Scientist: The target is the ATP-cone domain of the Deinococcus radiodurans transcriptional repressor NrdR: LMVVKRSGVREAFNPDKLLRGLALASEKRPVEEAALRTFAYSFEDEVQGGEIPTEEIGRRAMTFLRPLDDVAYIRFASVYRDFDSLER

The starting antibody Fv is: VH: EVQLVQSGAEVKKPGASVKVSCKASGYAFNVHPMHWVRQAPGQGLEWIGGINFLFGTIKYRQKFQGRVTMTADTSTSTVYMELSSLRSEDTAVYYCARVGIDEEYMTYIRGFDVWGQGTLVTVSS VL: DVQVTQSPSSLSASVGDRVTITCRSSQSALRSSGNNGLSWYLHKPGKAPQLLIYEASNRESGVPDRFSGSGSGTDFTLTISSLQPEDFATYYCMQSLGGPNTFGQGTKVEIK

Co-folded model of the target and the binder:
């Protein structure tokens, strides 16, 4: 699975990078680690076509967090909006 | 103990619909995706579709698109599969199956590690 | 659409024989993590399918060590090193990467 950045640059999808972003947003929140890991490690199986824009990864992550925890959702949205990145 | 218990056998006429239930117990229901697989007499295993609760997605095999509906009731930990416009070739054993997750290391997605007992659906005139 | 083809469609073998079943996928099952979305199942009449191998090469808990899986990308192999009477069954591979899950057509193993 290739991630397509806004610049057009492609990089391999990294589930650990996604997991770190989710974990940061969920720090000290009542969100089960198993759910975060399952989402991150199964993400690639949910994508058709072999490529995905960075924006779509963030959108799916926010959709995942919203029913789990409002604070984690807001934290993740803030980081995503600021840099359009899943960096630590 | 992880269990998937399905509803009982059904006999239907062509053109009718069937709704099969699958009740899960012994695990975190909304963490593990749930899928449906069937086997018609003399045929191989055929994937029908699945629900991934963490992604909020439902996917169907193309040949079933428009005839199958999968739903879930999280309060009862139950998944349903409804197949409409039944034909004789829909006669099969229908299984629900969950996707396993490596709980200890959380680095691998196991295949379908737990299966329901199967529900025979017979479509006959 | 992913197509998954198993070979052979059936075979007959004696107890103690080494059995090899192959699985080919029209699209790569290799994830960016280096894992393959490919699993193997055993199915006997009147019973639910049973998971044998996940992620191409990992044996599910409780599965005898005579079962092993190998391969990566598009070509995969299930090996039964010493066939036992309880191993006659139909075997399926399944590819789970990139959309719908797809089973191979199955390989029926008959004991002579």
């Amino acid at each position: 699975l290739m991630v397509v950045k806004r610049s057009g640059v492609r990089e391999a999808f990294n589930p650990d990078k996604l997991l770190r972003g989710l974990a940061l947003a969920s720090e000290k929140r009542p969100v089960e680690e198993a759910a975060l890991r399952t989402f991150a490690y199964s993400f690639e199986d949910e994508v058709q076509g072999g490529e995905i824009p960075t924006e779509e990864i963030g959108r799916r992550a926010m959709t995942f967090l919203r029913p789990l925890d409002d604070v984690a959702y807001i934290r993740f949205a803030s980081v995503y909006r600021d840099f359009d990145s899943l960096e630590r | 103990e992880v269990q998937l218990v399905q509803s009982g056998a059904e006999v239907k006429k062509p053109g009718a619909s069937v709704k099969v239930s699958c009740k899960a117990s012994g695990y975190a229901f909304n963490v593990h995706p749930m899928h449906w697989v069937r086997q018609a007499p003399g045929q191989g295993l055929e994937w029908i579709g699945g629900i991934n609760f963490l992604f909020g997605t439902i996917k169907y095999r193309q040949k079933f698109q428009g005839r199958v509906t999968m739903t879930a009731d999280t309060s009862t930990s139950t998944v349903y599969m409804e197949l409409s416009s039944l034909r004789s070739e829909d006669t099969a054993v229908y299984y629900c199956a969950r996707v396993g997750i490596d709980e200890e290391y959380m680095t691998y997605i196991r295949g379908f590690d737990v299966w329901g007992q199967g529900t025979l659906v017979t479509v006959s005139s | 659409d992913v197509q998954v083809t198993q070979s052979p469609s059936s075979l007959s073998a004696s107890v103690g024989d080494r059995v090899t079943i192959t699985c080919r996928s029209s699209q790569s099952a290799l994830r960016s993590s280096g894992n393959n979305g490919l699993s193997w199942y055993l199915h006997k009449p009147g019973k639910a399918p049973q998971l044998l191998i996940y992620e191409a090469s990992n044996r599910e808990s409780g599965v005898p060590d005579r079962f092993s899986g190998s391969g990566s990308g598009t070509d995969f192999t299930l090996t039964i090193s010493s066939l036992q009477p309880e191993d006659f069954a139909t075997y399926y591979c399944m590819q789970s990467l990139g959309g719908p899950n797809t089973f191979g057509q199955g390989t029926k193993v008959e004991i002579k």

Where do they meet?

Colleague: Mainly along a target helix offering nonpolar surface around Thr38, Phe39 and Phe43, followed by acidic Glu44, Asp45 and Glu46. All structures and binding outcomes here are computed predictions, not assay results. Numbering is sequential along each chain, and residues without a heavy-chain or light-chain label are the target's.

Scientist: What does heavy-chain p.Phe55Tyr do?

Colleague: It greatly underperforms the parent, our best design so far, in silico. The phenylalanine rests against target Phe39, Ser42, Phe43 and Glu46, while the variant cannot be placed reliably. Perhaps that snug site has no room for a hydroxyl.

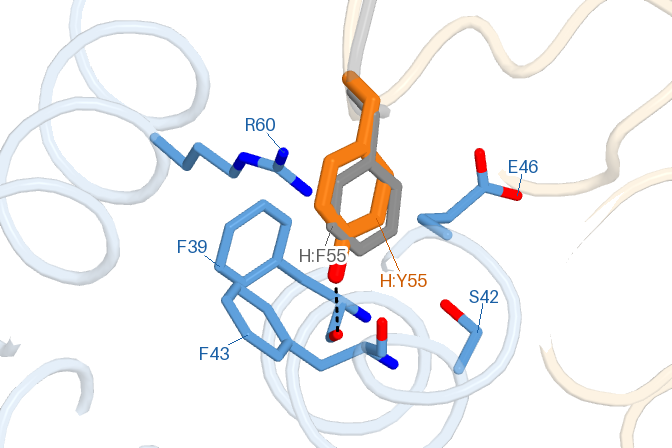
Heavy-chain p.Phe55Tyr, old side chain gray and new orange, with target Phe39, Ser42, Phe43 and Glu46 in blue. Only one of the repeated predictions is pictured each time, with dashes for its possible hydrogen bonds; a bond that most other predictions lack is treated as absent in the text.

Scientist: And heavy-chain p.Arg110Tyr / light-chain p.Arg31Ser?

Colleague: That design underperforms by a wide margin. Heavy-chain Arg110 has no stable partner, but light-chain Arg31 touches Glu44 and forms a salt bridge with Asp45. Losing that charge pair may hurt, though the variant's placement is uncertain.

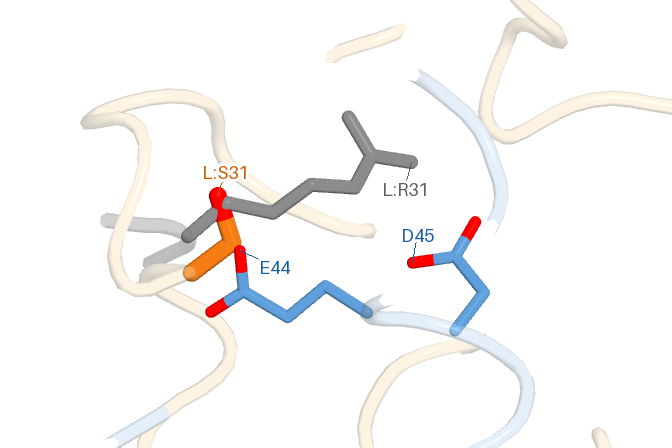
Light-chain p.Arg31Ser, overlaid on the parent's pose, near target Glu44 and Asp45.

Scientist: What about heavy-chain p.Phe55Tyr / p.Thr57Arg?

Colleague: In silico it underperforms severely. The threonine that hydrogen-bonds to Glu46 is gone, and no dependable arrangement emerges. Arginine could in principle pair with that acid, but it does not rescue the tyrosine.

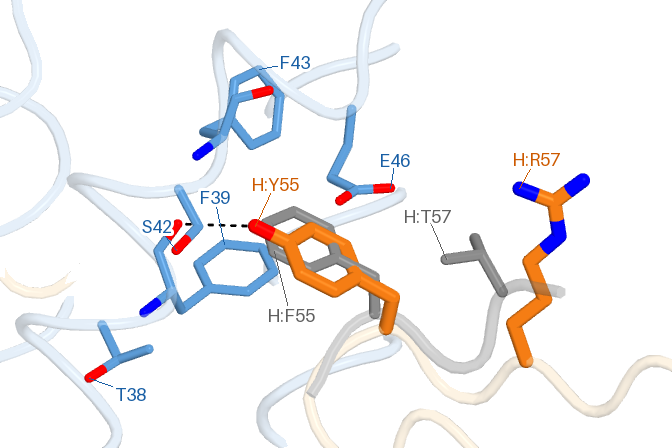
Heavy-chain p.Phe55Tyr / p.Thr57Arg beside target Phe39, Phe43 and Glu46.

Scientist: How does light-chain p.Arg31Ser / p.Gly98Glu fare?

Colleague: It underperforms heavily. The arginine's bridge to Asp45 is removed, and an acid replaces a glycine that grazes Asp45, Val47 and Gln48. Repulsion is plausible, but the modelled complex is too uncertain to confirm it.

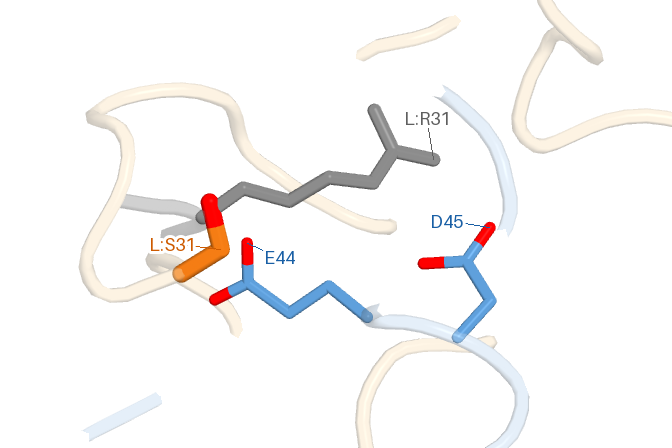
Light-chain p.Arg31Ser, superimposed on the parent's pose, with target Glu44 and Asp45.

Scientist: And heavy-chain p.Ile109Val / light-chain p.Gly98Asp?

Colleague: This underperforms in silico. The isoleucine only brushes Tyr41 and Ser42, and the aspartate again puts negative charge near Asp45. Neither new side chain can be located with confidence, and their effects are not separated.

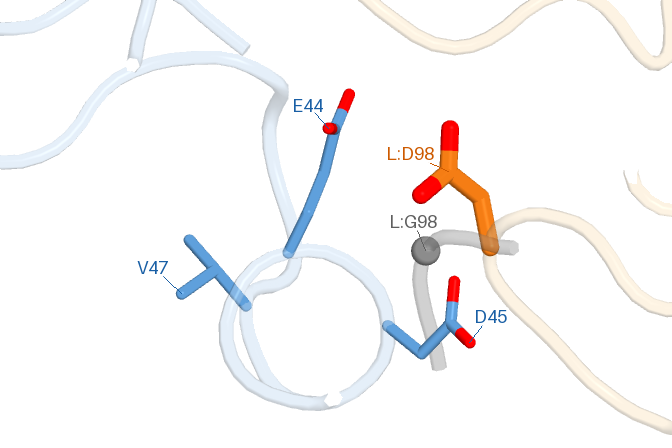
Light-chain p.Gly98Asp near target Glu44, Asp45 and Val47.

Scientist: What about heavy-chain p.Arg110Tyr alone?

Colleague: It outperforms the parent in silico and is carried forward. Unlike the arginine, the tyrosine lies against Asp45 and Glu46 and hydrogen-bonds to the latter, so a ring bearing a donor seems to suit these acids.

The binder shifts: heavy-chain Tyr108 gains a backbone hydrogen bond to Ser42 and contact with Glu46, while Glu46 loses its packing with heavy-chain Asn52 and its bond to heavy-chain Thr57. Light-chain Arg31 moves its packing from Glu44 to Asp45. The result also implicates light-chain p.Arg31Ser in the earlier pairing with this tyrosine.

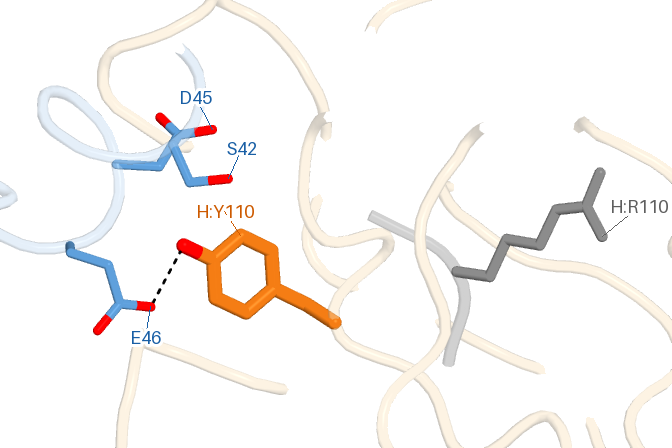
Heavy-chain p.Arg110Tyr with target Ser42, Asp45 and Glu46, the old binder overlaid on the new pose.

Scientist: What happens with heavy-chain p.Leu54Arg?

Colleague: The design greatly underperforms its new parent. Leucine nestles against Ala35, Thr38 and Phe64, and with arginine no clear binding mode is predicted. This largely nonpolar patch probably resists burying a charge.

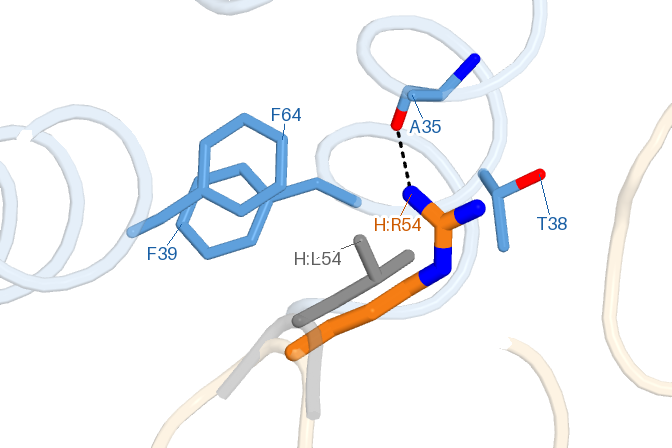
Heavy-chain p.Leu54Arg among target Ala35, Thr38, Phe39 and Phe64.

Scientist: And heavy-chain p.Ala28Leu / light-chain p.Asn35Lys?

Colleague: It outperforms by a large margin in silico, so both substitutions stay. Leucine reaches Glu32, which alanine does not, and light-chain Ser32 gains a hydrogen bond to the Glu44 backbone. Neither the asparagine nor the lysine holds a steady contact here. Added packing and attraction to the acidic surface could both contribute.

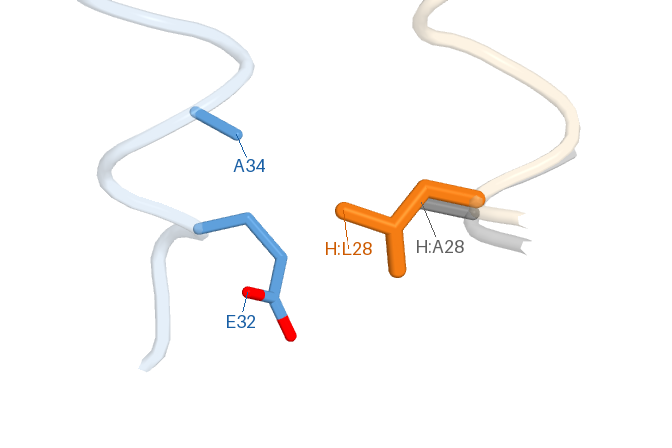
Heavy-chain p.Ala28Leu near target Glu32 and Ala34.

Scientist: How about heavy-chain p.Tyr105Arg / p.Met106Gly?

Colleague: It roughly ties with the parent, which is kept. Tyrosine and arginine both just skim Tyr41. Methionine's packing against Ala34 and Arg37 gives way to glancing glycine contacts, suggesting that this packing is dispensable.

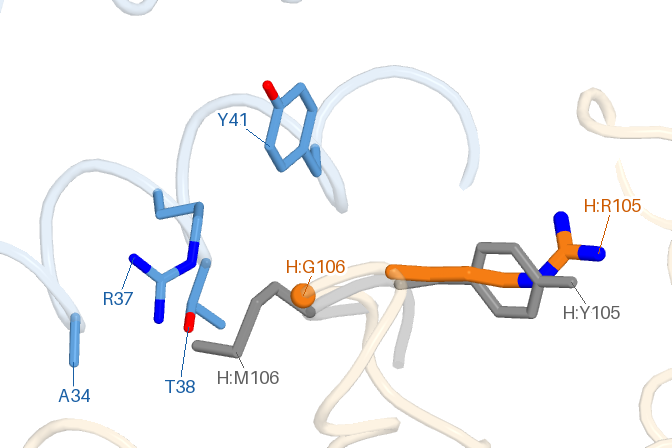
Heavy-chain p.Tyr105Arg / p.Met106Gly with target Ala34, Arg37, Thr38 and Tyr41.

Scientist: And heavy-chain p.Tyr108Pro / p.Tyr110Gly?

Colleague: In silico, that pair underperforms sharply. Proline touches Thr38, Tyr41 and Ser42, but loses the Glu46 contact and the backbone bond to Ser42. Glycine gives up the other tyrosine's hold on Asp45 and Glu46. The binder moves, shedding light-chain contacts with Glu44 and Asp45, and new Glu46 contacts from heavy-chain Asn52, Thr57 and Lys59 apparently cannot compensate.

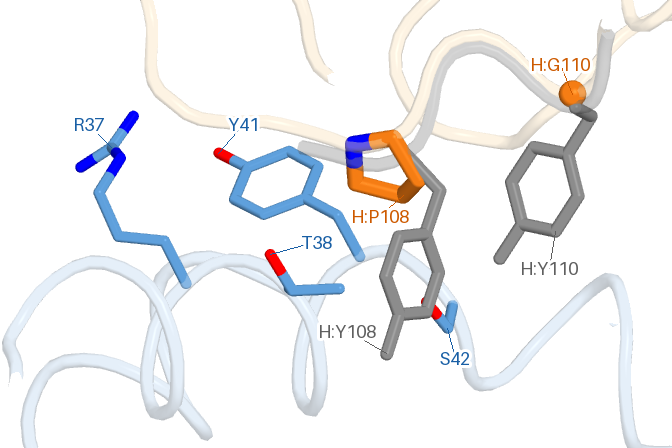
Heavy-chain p.Tyr108Pro / p.Tyr110Gly with target Thr38, Tyr41 and Ser42, the old binder overlaid on the new pose.

Scientist: What does light-chain p.Arg31Ser / p.Ser33Lys give?

Colleague: A design that underperforms badly. The lysine trades serine's hydrogen bonds to Asp45 for salt bridges with Glu44 and Asp45, but the arginine's Asp45 contacts vanish. Heavy-chain Asn52, Leu54 and Tyr110 also lose contacts with target Glu46, Ala35 and Asp45, respectively. New salt bridges may not repay such widespread losses.

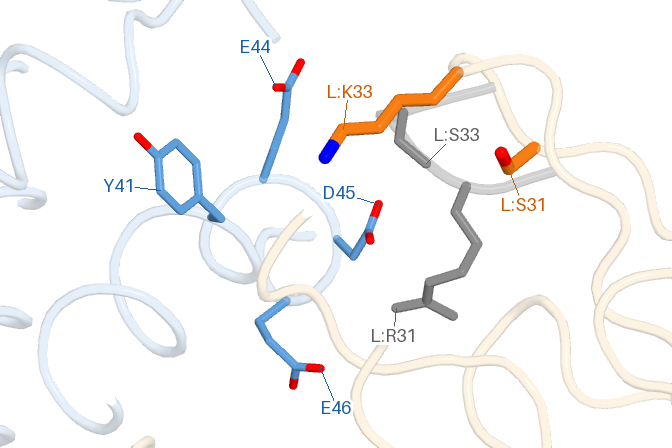
Light-chain p.Arg31Ser / p.Ser33Lys beside target Glu44, Asp45 and Glu46.

Scientist: And heavy-chain p.Tyr105Arg / light-chain p.Arg31Ser?

Colleague: It comes out about level in silico and is not adopted. The heavy-chain position still only brushes Tyr41, while the serine replaces arginine's packing and backbone bond at Asp45 with its own hydrogen bond. Heavy-chain Tyr110 lets go of Glu46 and bonds to Asp45, and light-chain Ser32 loses its bond to the Glu44 backbone. Serine may be tolerable here because Asp45 stays engaged.

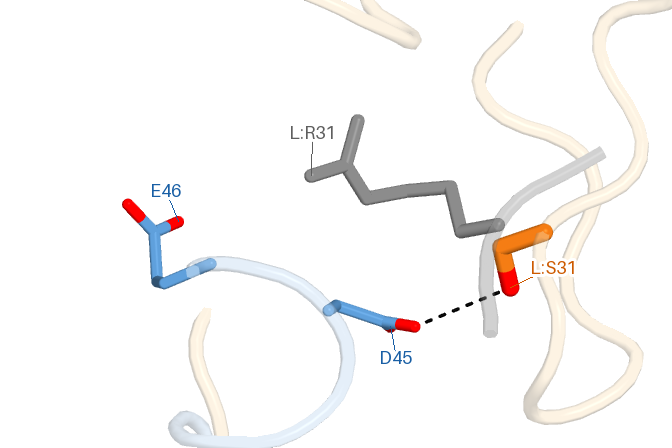
Light-chain p.Arg31Ser with target Asp45 and Glu46.

Scientist: What about heavy-chain p.Gly56His?

Colleague: It essentially matches the parent, which remains. Glycine scarcely reaches Thr63, whereas histidine leans on Thr63 and Pro67, but that extra contact brings no predicted benefit.

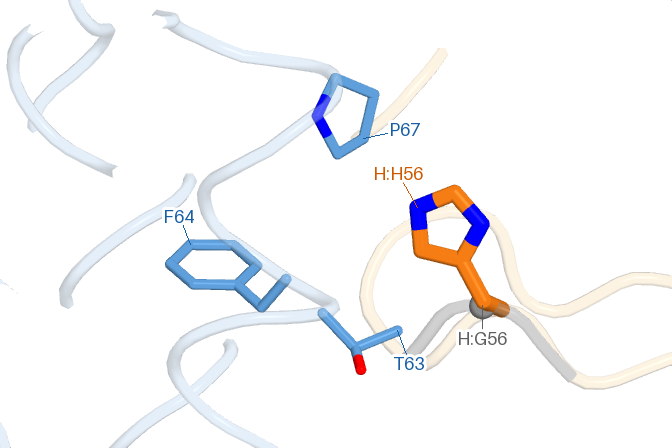
Heavy-chain p.Gly56His near target Thr63, Phe64 and Pro67.

Scientist: How does heavy-chain p.Met106Ala / p.Tyr110Lys do?

Colleague: It underperforms greatly in silico. Alanine leaves Ala34 and Arg37 and merely grazes Tyr41, and lysine holds neither Asp45 nor Glu46. As the binder repositions, heavy-chain Tyr108 loses its Thr38 contact and Ser42 bond, although heavy-chain Thr57 and Lys59 gain hydrogen bonds. Since an earlier design tolerates losing the methionine, the tyrosine's loss is the likelier cause.

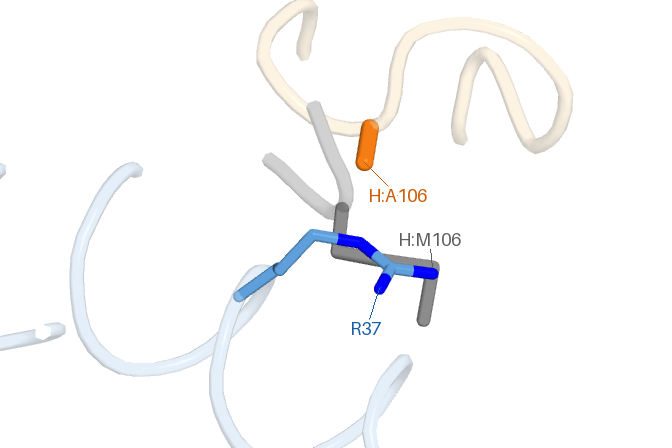
Heavy-chain p.Met106Ala with target Arg37, the old binder overlaid on the new pose.

Scientist: And heavy-chain p.Leu28Arg / p.Asn52Arg?

Colleague: That one underperforms by a long way. It removes leucine's contact with Glu32 and asparagine's hydrogen bond to Glu46, leaving no trustworthy placement. Both arginines replace residues facing acids, so fit may matter more than charge, though either could be responsible.

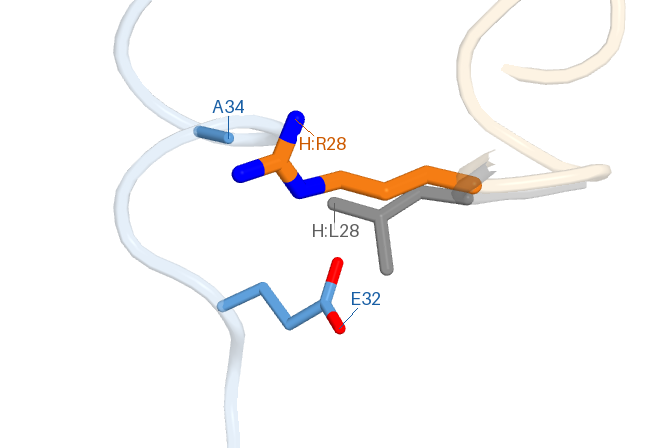
Heavy-chain p.Leu28Arg near target Glu32 and Ala34.

Scientist: What about heavy-chain p.Tyr105Arg / light-chain p.Gly98His?

Colleague: It outperforms in silico and becomes the parent. Arginine skims Tyr41 as tyrosine does, neither glycine nor histidine has a lasting partner, and light-chain Ser32 loses contacts with Glu44 and Asp45. The contacts do not explain the gain.

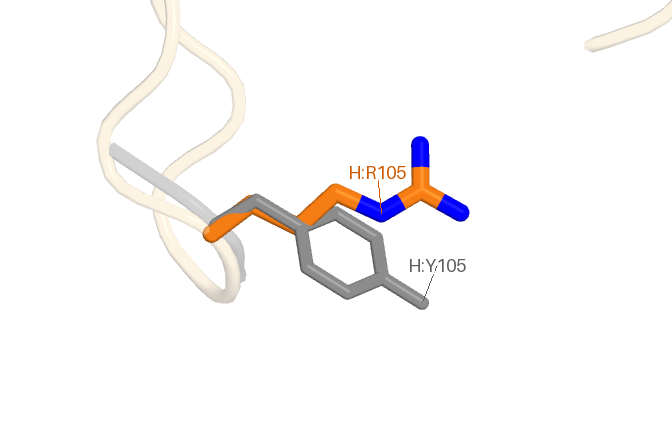
Heavy-chain p.Tyr105Arg, with no target residue near enough to draw.

Scientist: And heavy-chain p.Phe55Ile / light-chain p.Arg31Lys?

Colleague: In silico it underperforms drastically. Hydrophobicity and charge are conserved, but the ring against Phe39 and Phe43 and the arginine against Asp45 are gone, and the predicted complex becomes unreliable. Shape probably matters at one position or both.

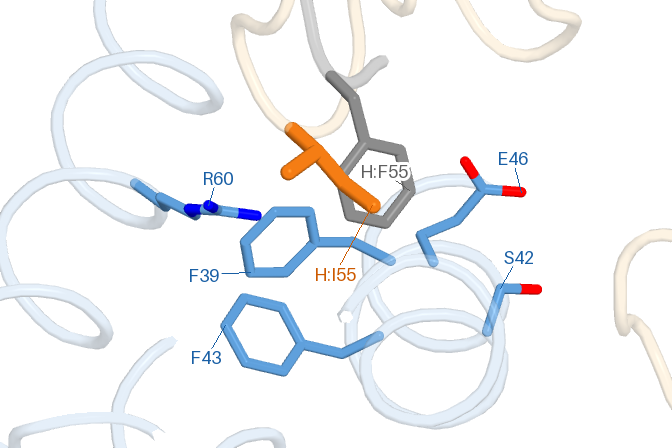
Heavy-chain p.Phe55Ile among target Phe39, Ser42, Phe43 and Glu46.

Scientist: Which design ranks highest overall?

Colleague: The one carrying heavy-chain p.Ala28Leu / p.Tyr105Arg / p.Arg110Tyr and light-chain p.Asn35Lys / p.Gly98His. It far outperforms the start in silico, with a confidently predicted interface in which light-chain Lys35 forms a salt bridge with Asp45.

Its sequence is: VH: EVQLVQSGAEVKKPGASVKVSCKASGYLFNVHPMHWVRQAPGQGLEWIGGINFLFGTIKYRQKFQGRVTMTADTSTSTVYMELSSLRSEDTAVYYCARVGIDEERMTYIYGFDVWGQGTLVTVSS VL: DVQVTQSPSSLSASVGDRVTITCRSSQSALRSSGKNGLSWYLHKPGKAPQLLIYEASNRESGVPDRFSGSGSGTDFTLTISSLQPEDFATYYCMQSLHGPNTFGQGTKVEIK

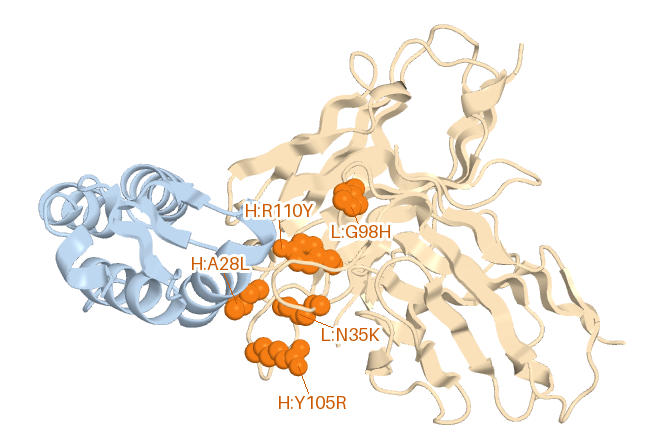
The final complex, target pale blue and binder pale orange, with substituted side chains as orange spheres.

Scientist: So what does this target want from a binder?

Colleague: The predictions favor nonpolar side chains against Thr38, Phe39, Phe43 and Phe64, supplied by heavy-chain Leu54 and Phe55. Along Ser42, Asp45 and Glu46, they favor aromatic packing and hydrogen bonds from heavy-chain Tyr108 and Tyr110, with a small donor at heavy-chain Asn52. Asp45 is best surrounded by basic or hydrogen-bonding partners, here light-chain Arg31, Ser33 and Lys35. Heavy-chain Leu28 extends the interface to Glu32, though its separate contribution is unknown.

They disfavor a charge at heavy-chain 54, an added hydroxyl at heavy-chain 55 and, less certainly, acids at light-chain 98. Replacing light-chain Arg31 is risky, though tolerated in one setting. Positive charge alone seems insufficient: at heavy-chain 110, tyrosine is predicted to serve better than arginine, even beside two acids.